# Nanobody mutations against a Pseudomonas DUF3077 protein

The target was a DUF3077 domain-containing protein from Pseudomonas.

Target sequence: MTDIAFLPEEAKQRWRDLTHAMAIMGLGHLARLYGQLEGYIMALLDFGRVTAPQGKQLLKAAADLFAQCRSEYLKHKQKPRRHIAGAVGERIEQSQRRSQRVC

Starting nanobody, numbered sequentially: QVQLVETGGGLVQAGGSLRLSCAASGSTLSRYTVGWFRQAPGKEREFVATIFGSSGRTYYADSVKGRFTISRDNGKNMVYLQMHSLKPEDTAIYYCAAWDPSKWVLPFDLEYWGQGTQVTVSS

Structure prediction before any mutation:
């Protein structure tokens, strides 16, 4: 988990929203969302709102997240049926959350 | 435990409009991230739109940008998807989902789902 406590509250919120959007919007949107997050971090650096080490940490976390999300989307593309096609009959199984959280 | 119910689907001509509603019971939606997904016959479920609980920020799939608007009415514990300029390719079952934004989940493992509402756009 990336430590973002040093960010202003608006920046924390933007980080959380963009990282979450990368995780839910699908493979077709992932690269653009990553670009938006990267650009936001670069703006924080350019205007002195984070230190150089903090910016490097954020850029690495964003890149790692991109790679993780891409990997998960590609794996899921190979197993599509179980998740939405049985929405009524399979709601019980979907209440069993994944014990691991990745991204 | 949150239960979600979609309403507002139906048959509409191309170029028409519909508003879908997602009503929640069992908890308030104001702290959840809510999203709309859709699945056309023979296709994978795809993301449509989301509104984040804490920020209110919205994101849209490229295929619906400029035509669809997601909104929230916290007083009624409702989320809406306003759809304009509908095309035959928008034909699908539309699902709302809600999840805790403090937890990372893939869209395939989202916490709460509605039963879906059919939208059919005729040419």
């Amino acid at each position: 988990m990336t430590d973002i406590a040093f960010l202003p509250e608006e920046a924390k919120q933007r980080w959380r929203d963009l990282t979450h959007a990368m995780a839910i919007m699908g493979l077709g949107h992932l690269a653009r969302l990553y670009g938006q997050l990267e650009g936001y971090i670069m703006a924080l650096l350019d205007f002195g709102r984070v230190t150089a080490p903090q910016g490097k940490q954020l850029l690495k976390a964003a890149a790692d997240l991109f790679a993780q999300c891409r990997s998960e989307y590609l794996k899921h593309k190979q197993k599509p049926r179980r998740h939405i096609a049985g929405a009524v009959g399979e709601r019980i199984e979907q209440s069993q959350r994944r014990s691991q959280r990745v991204c | 435990q949150v239960q979600l119910v979609e309403t507002g689907g139906g048959l509409v001509q191309a170029g028409g409009s519909l508003r879908l509603s997602c009503a929640a019971s069992g908890s308030t939606l104001s702290r959840y991230t809510v999203g709309w997904f859709r699945q056309a016959p023979g296709k994978e479920r795809e993301f449509v739109a989301t509104i984040f609980g804490s920020s209110g920020r919205t994101y849209y799939a490229d295929s619906v940008k400029g035509r669809f608007t997601i909104s929230r009415d916290n007083g009624k514990n409702m989320v809406y998807l306003q759809m304009h300029s509908l095309k035959p390719e928008d034909t699908a079952i539309y699902y709302c989902a809600a999840w805790d934004p403090s937890k990372w989940v893939l869209p395939f493992d989202l916490e709460y789902w509605g039963q879906g509402t059919q939208v059919t756009v005729s040419s």

All structures and binding outcomes here were computed rather than measured.

## Round 1: T50P

T50P altered a binder CDR2 residue that had no stable contact with the target. In summary, the prediction was a large setback. The mutant could not be placed reliably on the target. Proline lacks a backbone NH and restricts the chain, so it may have distorted the strand leading into CDR2.

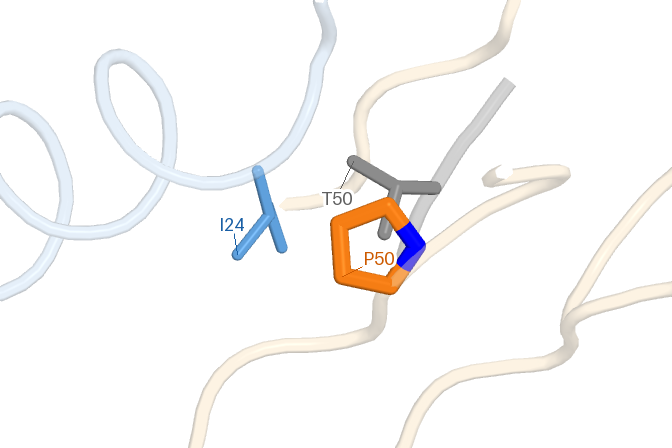
T50P near target I24, with the old side chain in gray, the new one in orange and the target in blue. Throughout, dashed lines are the polar contacts of just the one model drawn; the text follows the consensus of the predictions, so the two can differ.

## Round 2: R57Q

Binder R57, in CDR2, formed a salt bridge with target D17 and lay against both D17 and the like-charged R14. Introduced into this binder, R57Q was a neutral change for predicted binding and was not kept. Q57 only grazed D17, and in a shifted pose binder F47 reached target I24. Losing the salt bridge may have been offset by relieving repulsion from R14.

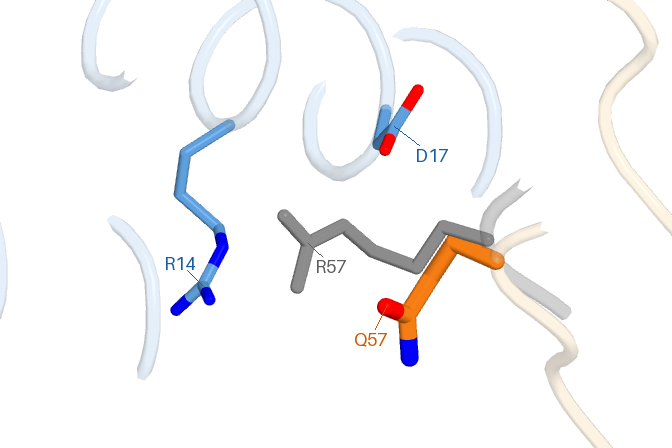
R57Q with target R14 and D17.

## Round 3: F52H

In CDR2, binder F52 rested against D17, H20 and A21 on a target helix. For the binder carrying F52H, predicted association was strongly disfavored relative to the parent sequence. No dependable pose emerged. Histidine is smaller and more polar than phenylalanine, and probably covered this patch of helix less well.

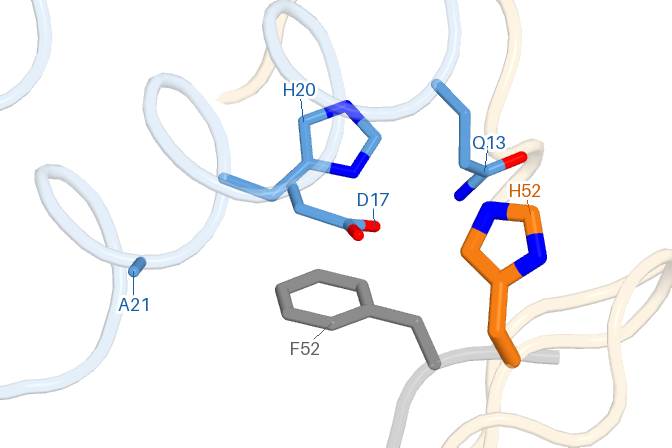
F52H with target Q13, D17, H20 and A21.

## Round 4: Y112H

Binder Y112, at the end of CDR3, made no persistent contact with the target. For Y112H, the model expected binding to rise, and the mutant became the parent sequence. H112 made no lasting contact either, although the pose moved and binder W104 reached target Q68. The contacts did not explain the gain, which may have come indirectly through the conformation of CDR3.

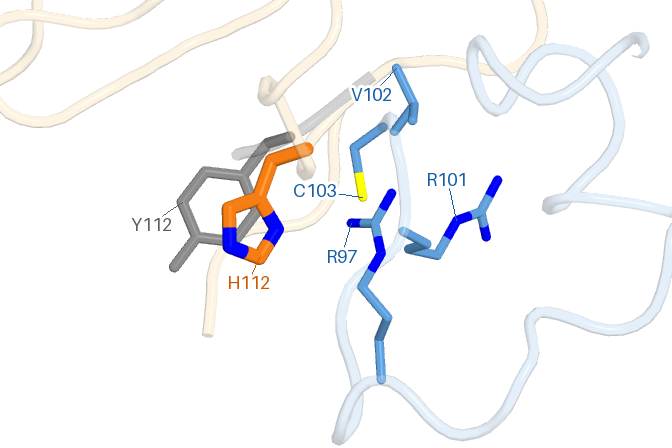
Y112H with target R97, R101, V102 and C103.

## Round 5: F108Y

F108Y added a hydroxyl to a binder CDR3 ring that lay against target Y73 and H76. As modeled, it appeared to impair binding. Y108 kept both neighbors and added target R81, but the pose changed. Binder F37, P107 and L110 all lost contact with target I24, while only T50 gained it. Accommodating the hydroxyl may have loosened the nonpolar cluster around I24.

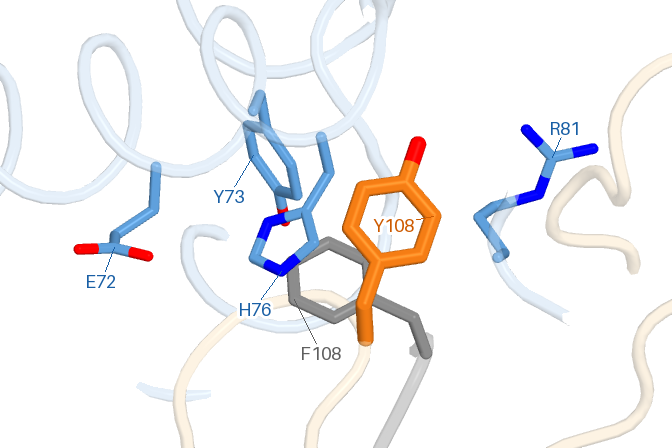
F108Y with target E72, Y73, H76 and R81.

## Round 6: Y59W

Binder Y59, in CDR2, covered a hydrophobic patch formed by target L18, A21, M25 and L33. The predicted result of Y59W was a large setback. W59 still touched L18, M25 and L33 but lost A21 as the binder moved. The bulkier indole probably could not settle as close to the helix as tyrosine had.

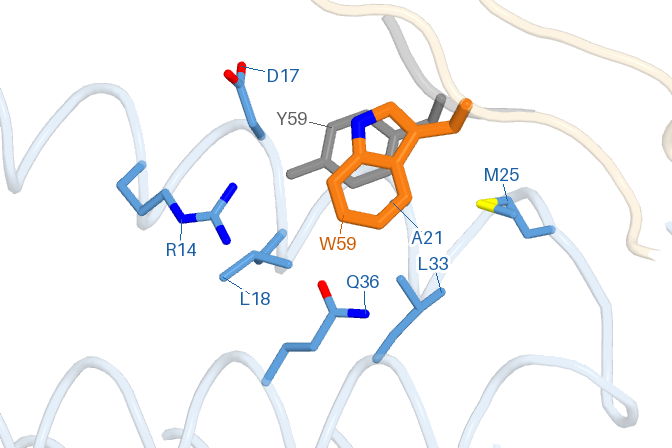
Y59W with target residues including L18, A21, M25 and L33.

## Round 7: H112R

H112R returned to the end of CDR3, where the binder's histidine had no steady target partner. Introduced into this binder, it was a major setback for predicted binding. R112 only brushed target I84. In the altered pose, binder L106 lost target E72 and binder L110 lost target I24. Binder T50 and P107 gained contacts with target I24 and A23, respectively, and binder S54 hydrogen-bonded to target Q13. The long, charged side chain may have unsettled CDR3, although the contacts gave no clear cause.

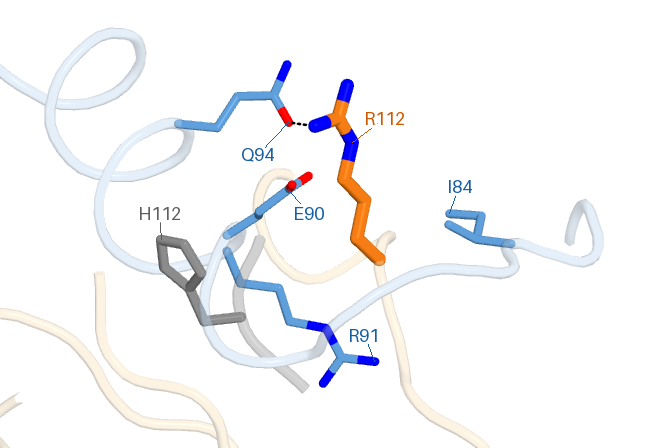
H112R with target I84, E90, R91 and Q94, the old binder superimposed on the new pose.

## Round 8: S102P

Binder S102, in CDR3, made only glancing contact with target H20. With S102P, predicted association was strongly disfavored relative to the parent sequence. P102 still skimmed H20, but the pose shifted and binder W104 lost target A23, Q68 and C69. Proline probably forced the loop into a shape that fitted the target less well.

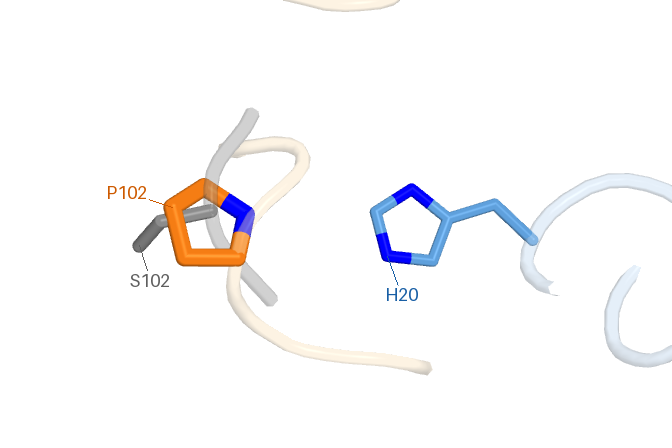
S102P with target H20.

## Round 9: L110D

In CDR3, binder L110 leaned against target I24. For L110D, the model expected binding to fall sharply. D110 found no stable partner, and the binder moved. Its T33 gained a hydrogen bond to target H20, but its Y59 lost target A21, and its D62 lost both a backbone hydrogen bond to target H29 and a salt bridge with target R32. A carboxylate was probably poorly tolerated beside the nonpolar cluster around I24.

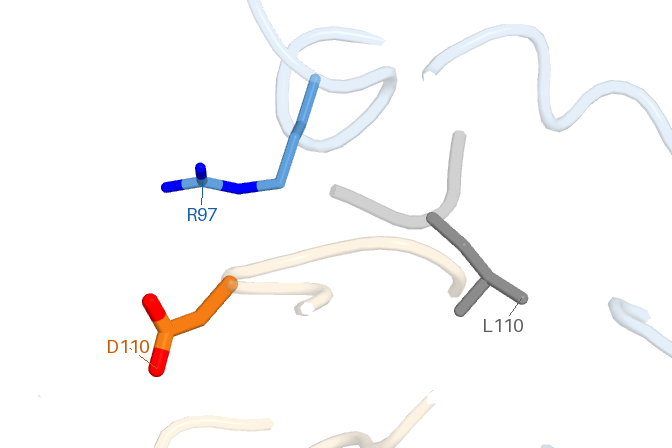
L110D with target R97, the old binder superimposed on the new pose.

## Round 10: Y59I

Y59I put a branched aliphatic side chain in place of the binder tyrosine that spanned target L18, A21, M25 and L33. In the model, it appeared to impair binding severely. No credible pose was obtained. Together with Y59W, this suggested that hydrophobicity alone was insufficient and that the patch suited the size and shape of tyrosine.

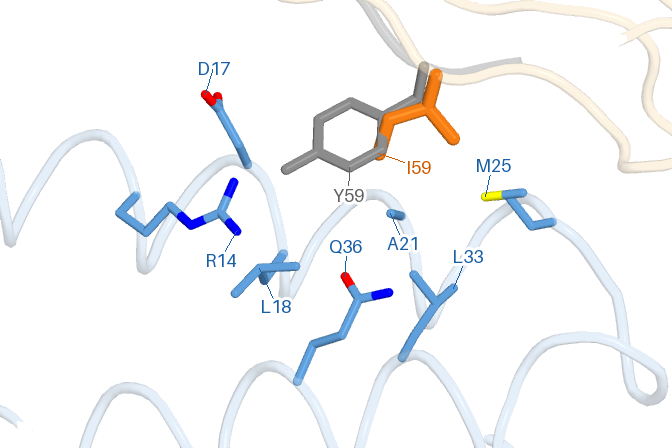
Y59I with target residues including L18, A21, M25 and L33.

## Round 11: L106F

Binder L106, in CDR3, sat against target E72 and Y73. In summary, L106F was a predicted improvement, and it was carried forward alongside Y112H. F106 retained both contacts and extended to target A23 and C69. As the pose adjusted, binder V105 gained contact with target I24 and binder L110 lost it. The longer nonpolar side chain probably bridged the two helical segments better than leucine.

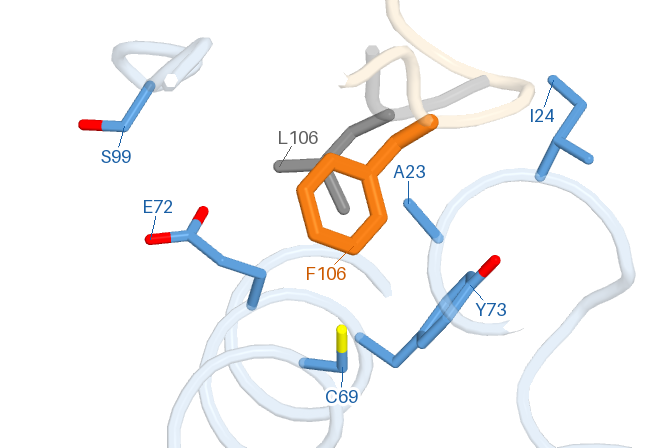
L106F with target residues including A23, C69, E72 and Y73.

## Round 12: P107G

Binder P107, in CDR3, nestled against target I24 and Y73. Introduced into this binder, P107G was neutral for predicted binding and was not retained. G107 gave up those contacts and formed a backbone-to-backbone hydrogen bond with target A23. The pose shifted, and binder F37 and V105 also lost I24. The new bond, possible with glycine's free NH, may have compensated for the lost nonpolar contact.

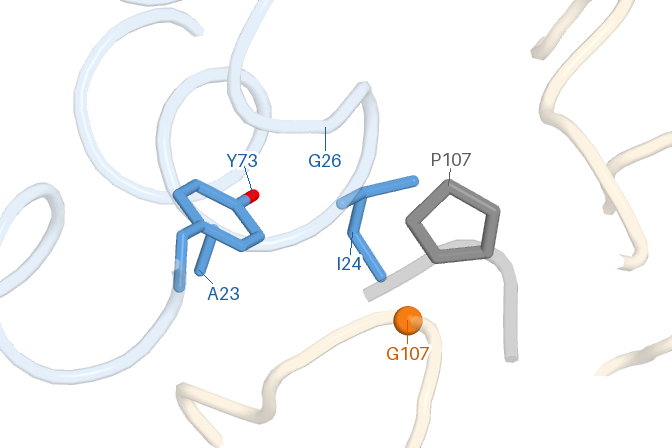
P107G with target A23, I24, G26 and Y73.

## Round 13: R57S

R57S shortened the binder's CDR2 arginine, which still paired with target D17 while lying close to target R14. For this mutant, predicted association was favored, and it became the parent sequence. In a shifted pose, S57 hydrogen-bonded to D17 and no longer touched R14. Glutamine had also removed the positive charge but had hardly engaged D17, so serine's advantage probably lay in avoiding the repulsion while keeping a polar bond.

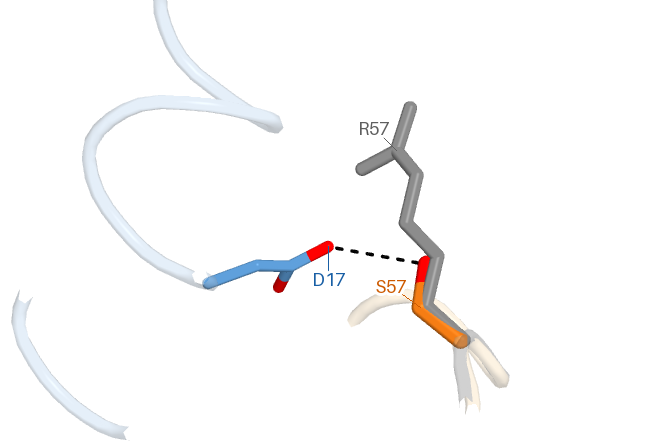
R57S with target D17, the old binder superimposed on the new pose.

## Round 14: W104F

Binder W104, in CDR3, hydrogen-bonded to the backbone of target T19 and contacted H20, A23, L65, Q68 and C69. For W104F, the model expected binding to hold, and the parent sequence was kept. In a changed pose, F104 lay against T19, H20 and A23 without the hydrogen bond or the other contacts. An aromatic ring on this part of the helix apparently sufficed.

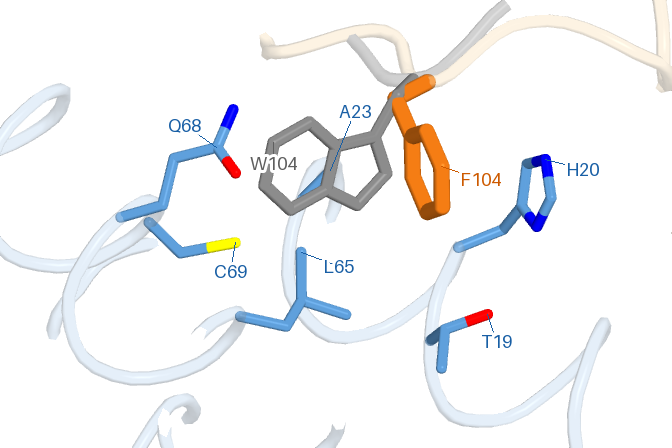
W104F with target T19, H20, A23, L65, Q68 and C69.

## Round 15: E111N

E111N removed a negative charge from a binder CDR3 position with no consistent target contact. As modeled, it appeared to leave binding unaffected, and it was not adopted. N111 made marginal contacts with target I84, A85, R91 and Q94, while a change in pose brought binder F108 against target R98. These peripheral contacts probably contributed little.

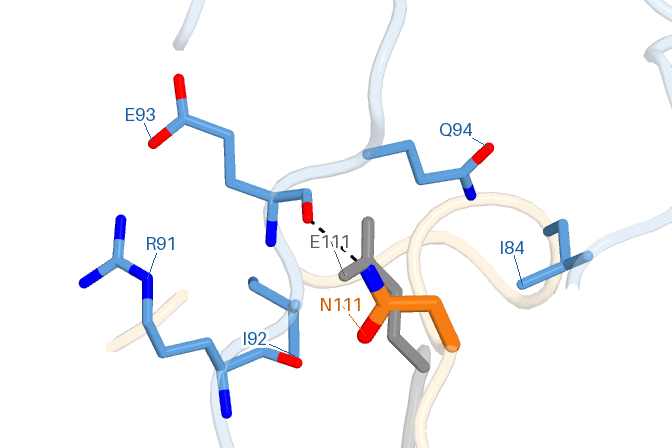
E111N with target I84, R91, I92, E93 and Q94, the old binder superimposed on the new pose.

## Round 16: F106M

Binder F106, in CDR3, touched target A23, C69, E72 and Y73. The predicted result of F106M was a neutral change, so phenylalanine stayed. M106 reached the same residues, although the pose moved, binder W104 lost target Q68, and binder V105 lost its backbone hydrogen bond with target I24. Since methionine matched phenylalanine and leucine had fared worse, reach probably mattered more than aromaticity.

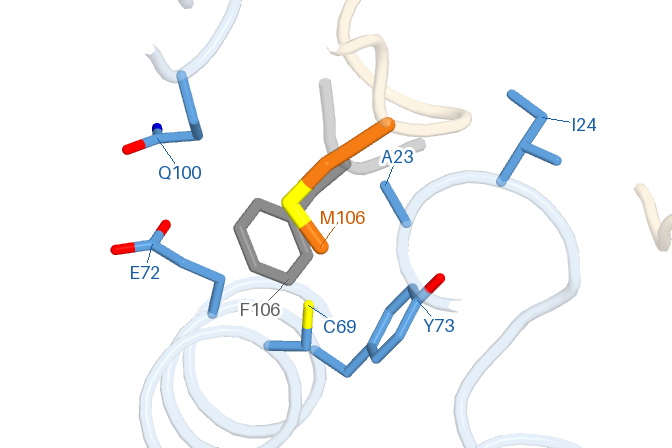
F106M with target residues including A23, C69, E72 and Y73.

## Final design and target preferences

The best design carried R57S/L106F/Y112H. Its interface was modeled with confidence, and its predicted binding was much better than that of the starting nanobody.

Final sequence: QVQLVETGGGLVQAGGSLRLSCAASGSTLSRYTVGWFRQAPGKEREFVATIFGSSGSTYYADSVKGRFTISRDNGKNMVYLQMHSLKPEDTAIYYCAAWDPSKWVFPFDLEHWGQGTQVTVSS

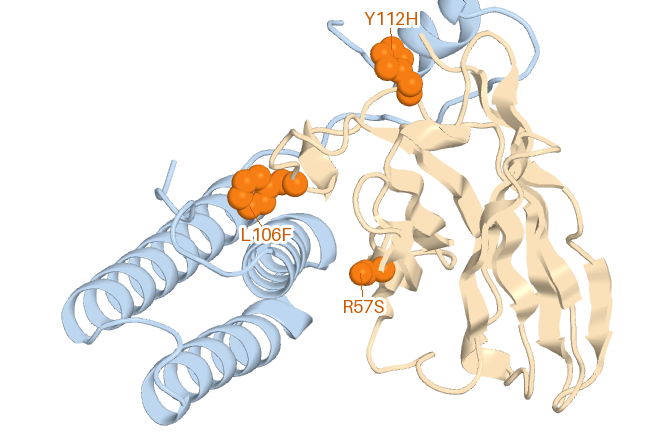
The final complex, with the target in pale blue, the binder in pale orange and the side chains that differ from the start as orange spheres.

The predictions favored nonpolar coverage of the target's helical surface from D17 to M25. In CDR2, this meant phenylalanine at binder position 52, over target D17, H20 and A21, and tyrosine at 59, over target L18, A21, M25 and L33. At binder position 57, they favored a small, neutral hydrogen-bonding residue that engaged target D17 without bringing a positive charge near R14. Binder S55 also bonded to D17, and framework D62 engaged target H29 and R32, although neither was mutated.

Target I24 was surrounded by binder F37, F47, W99, V105 and P107. Nearby in CDR3, the predictions favored a long nonpolar residue at 106, either phenylalanine or methionine, spanning target A23, C69, E72 and Y73. They preferred phenylalanine to tyrosine at 108, and accepted tryptophan or phenylalanine at 104, glycine at 107 and asparagine at 111. Histidine was preferred at 112 despite having no steady contact.

The changes to avoid, on these predictions, were proline at binder position 50 or 102, histidine at 52, tryptophan or isoleucine at 59, aspartate at 110 and arginine at 112.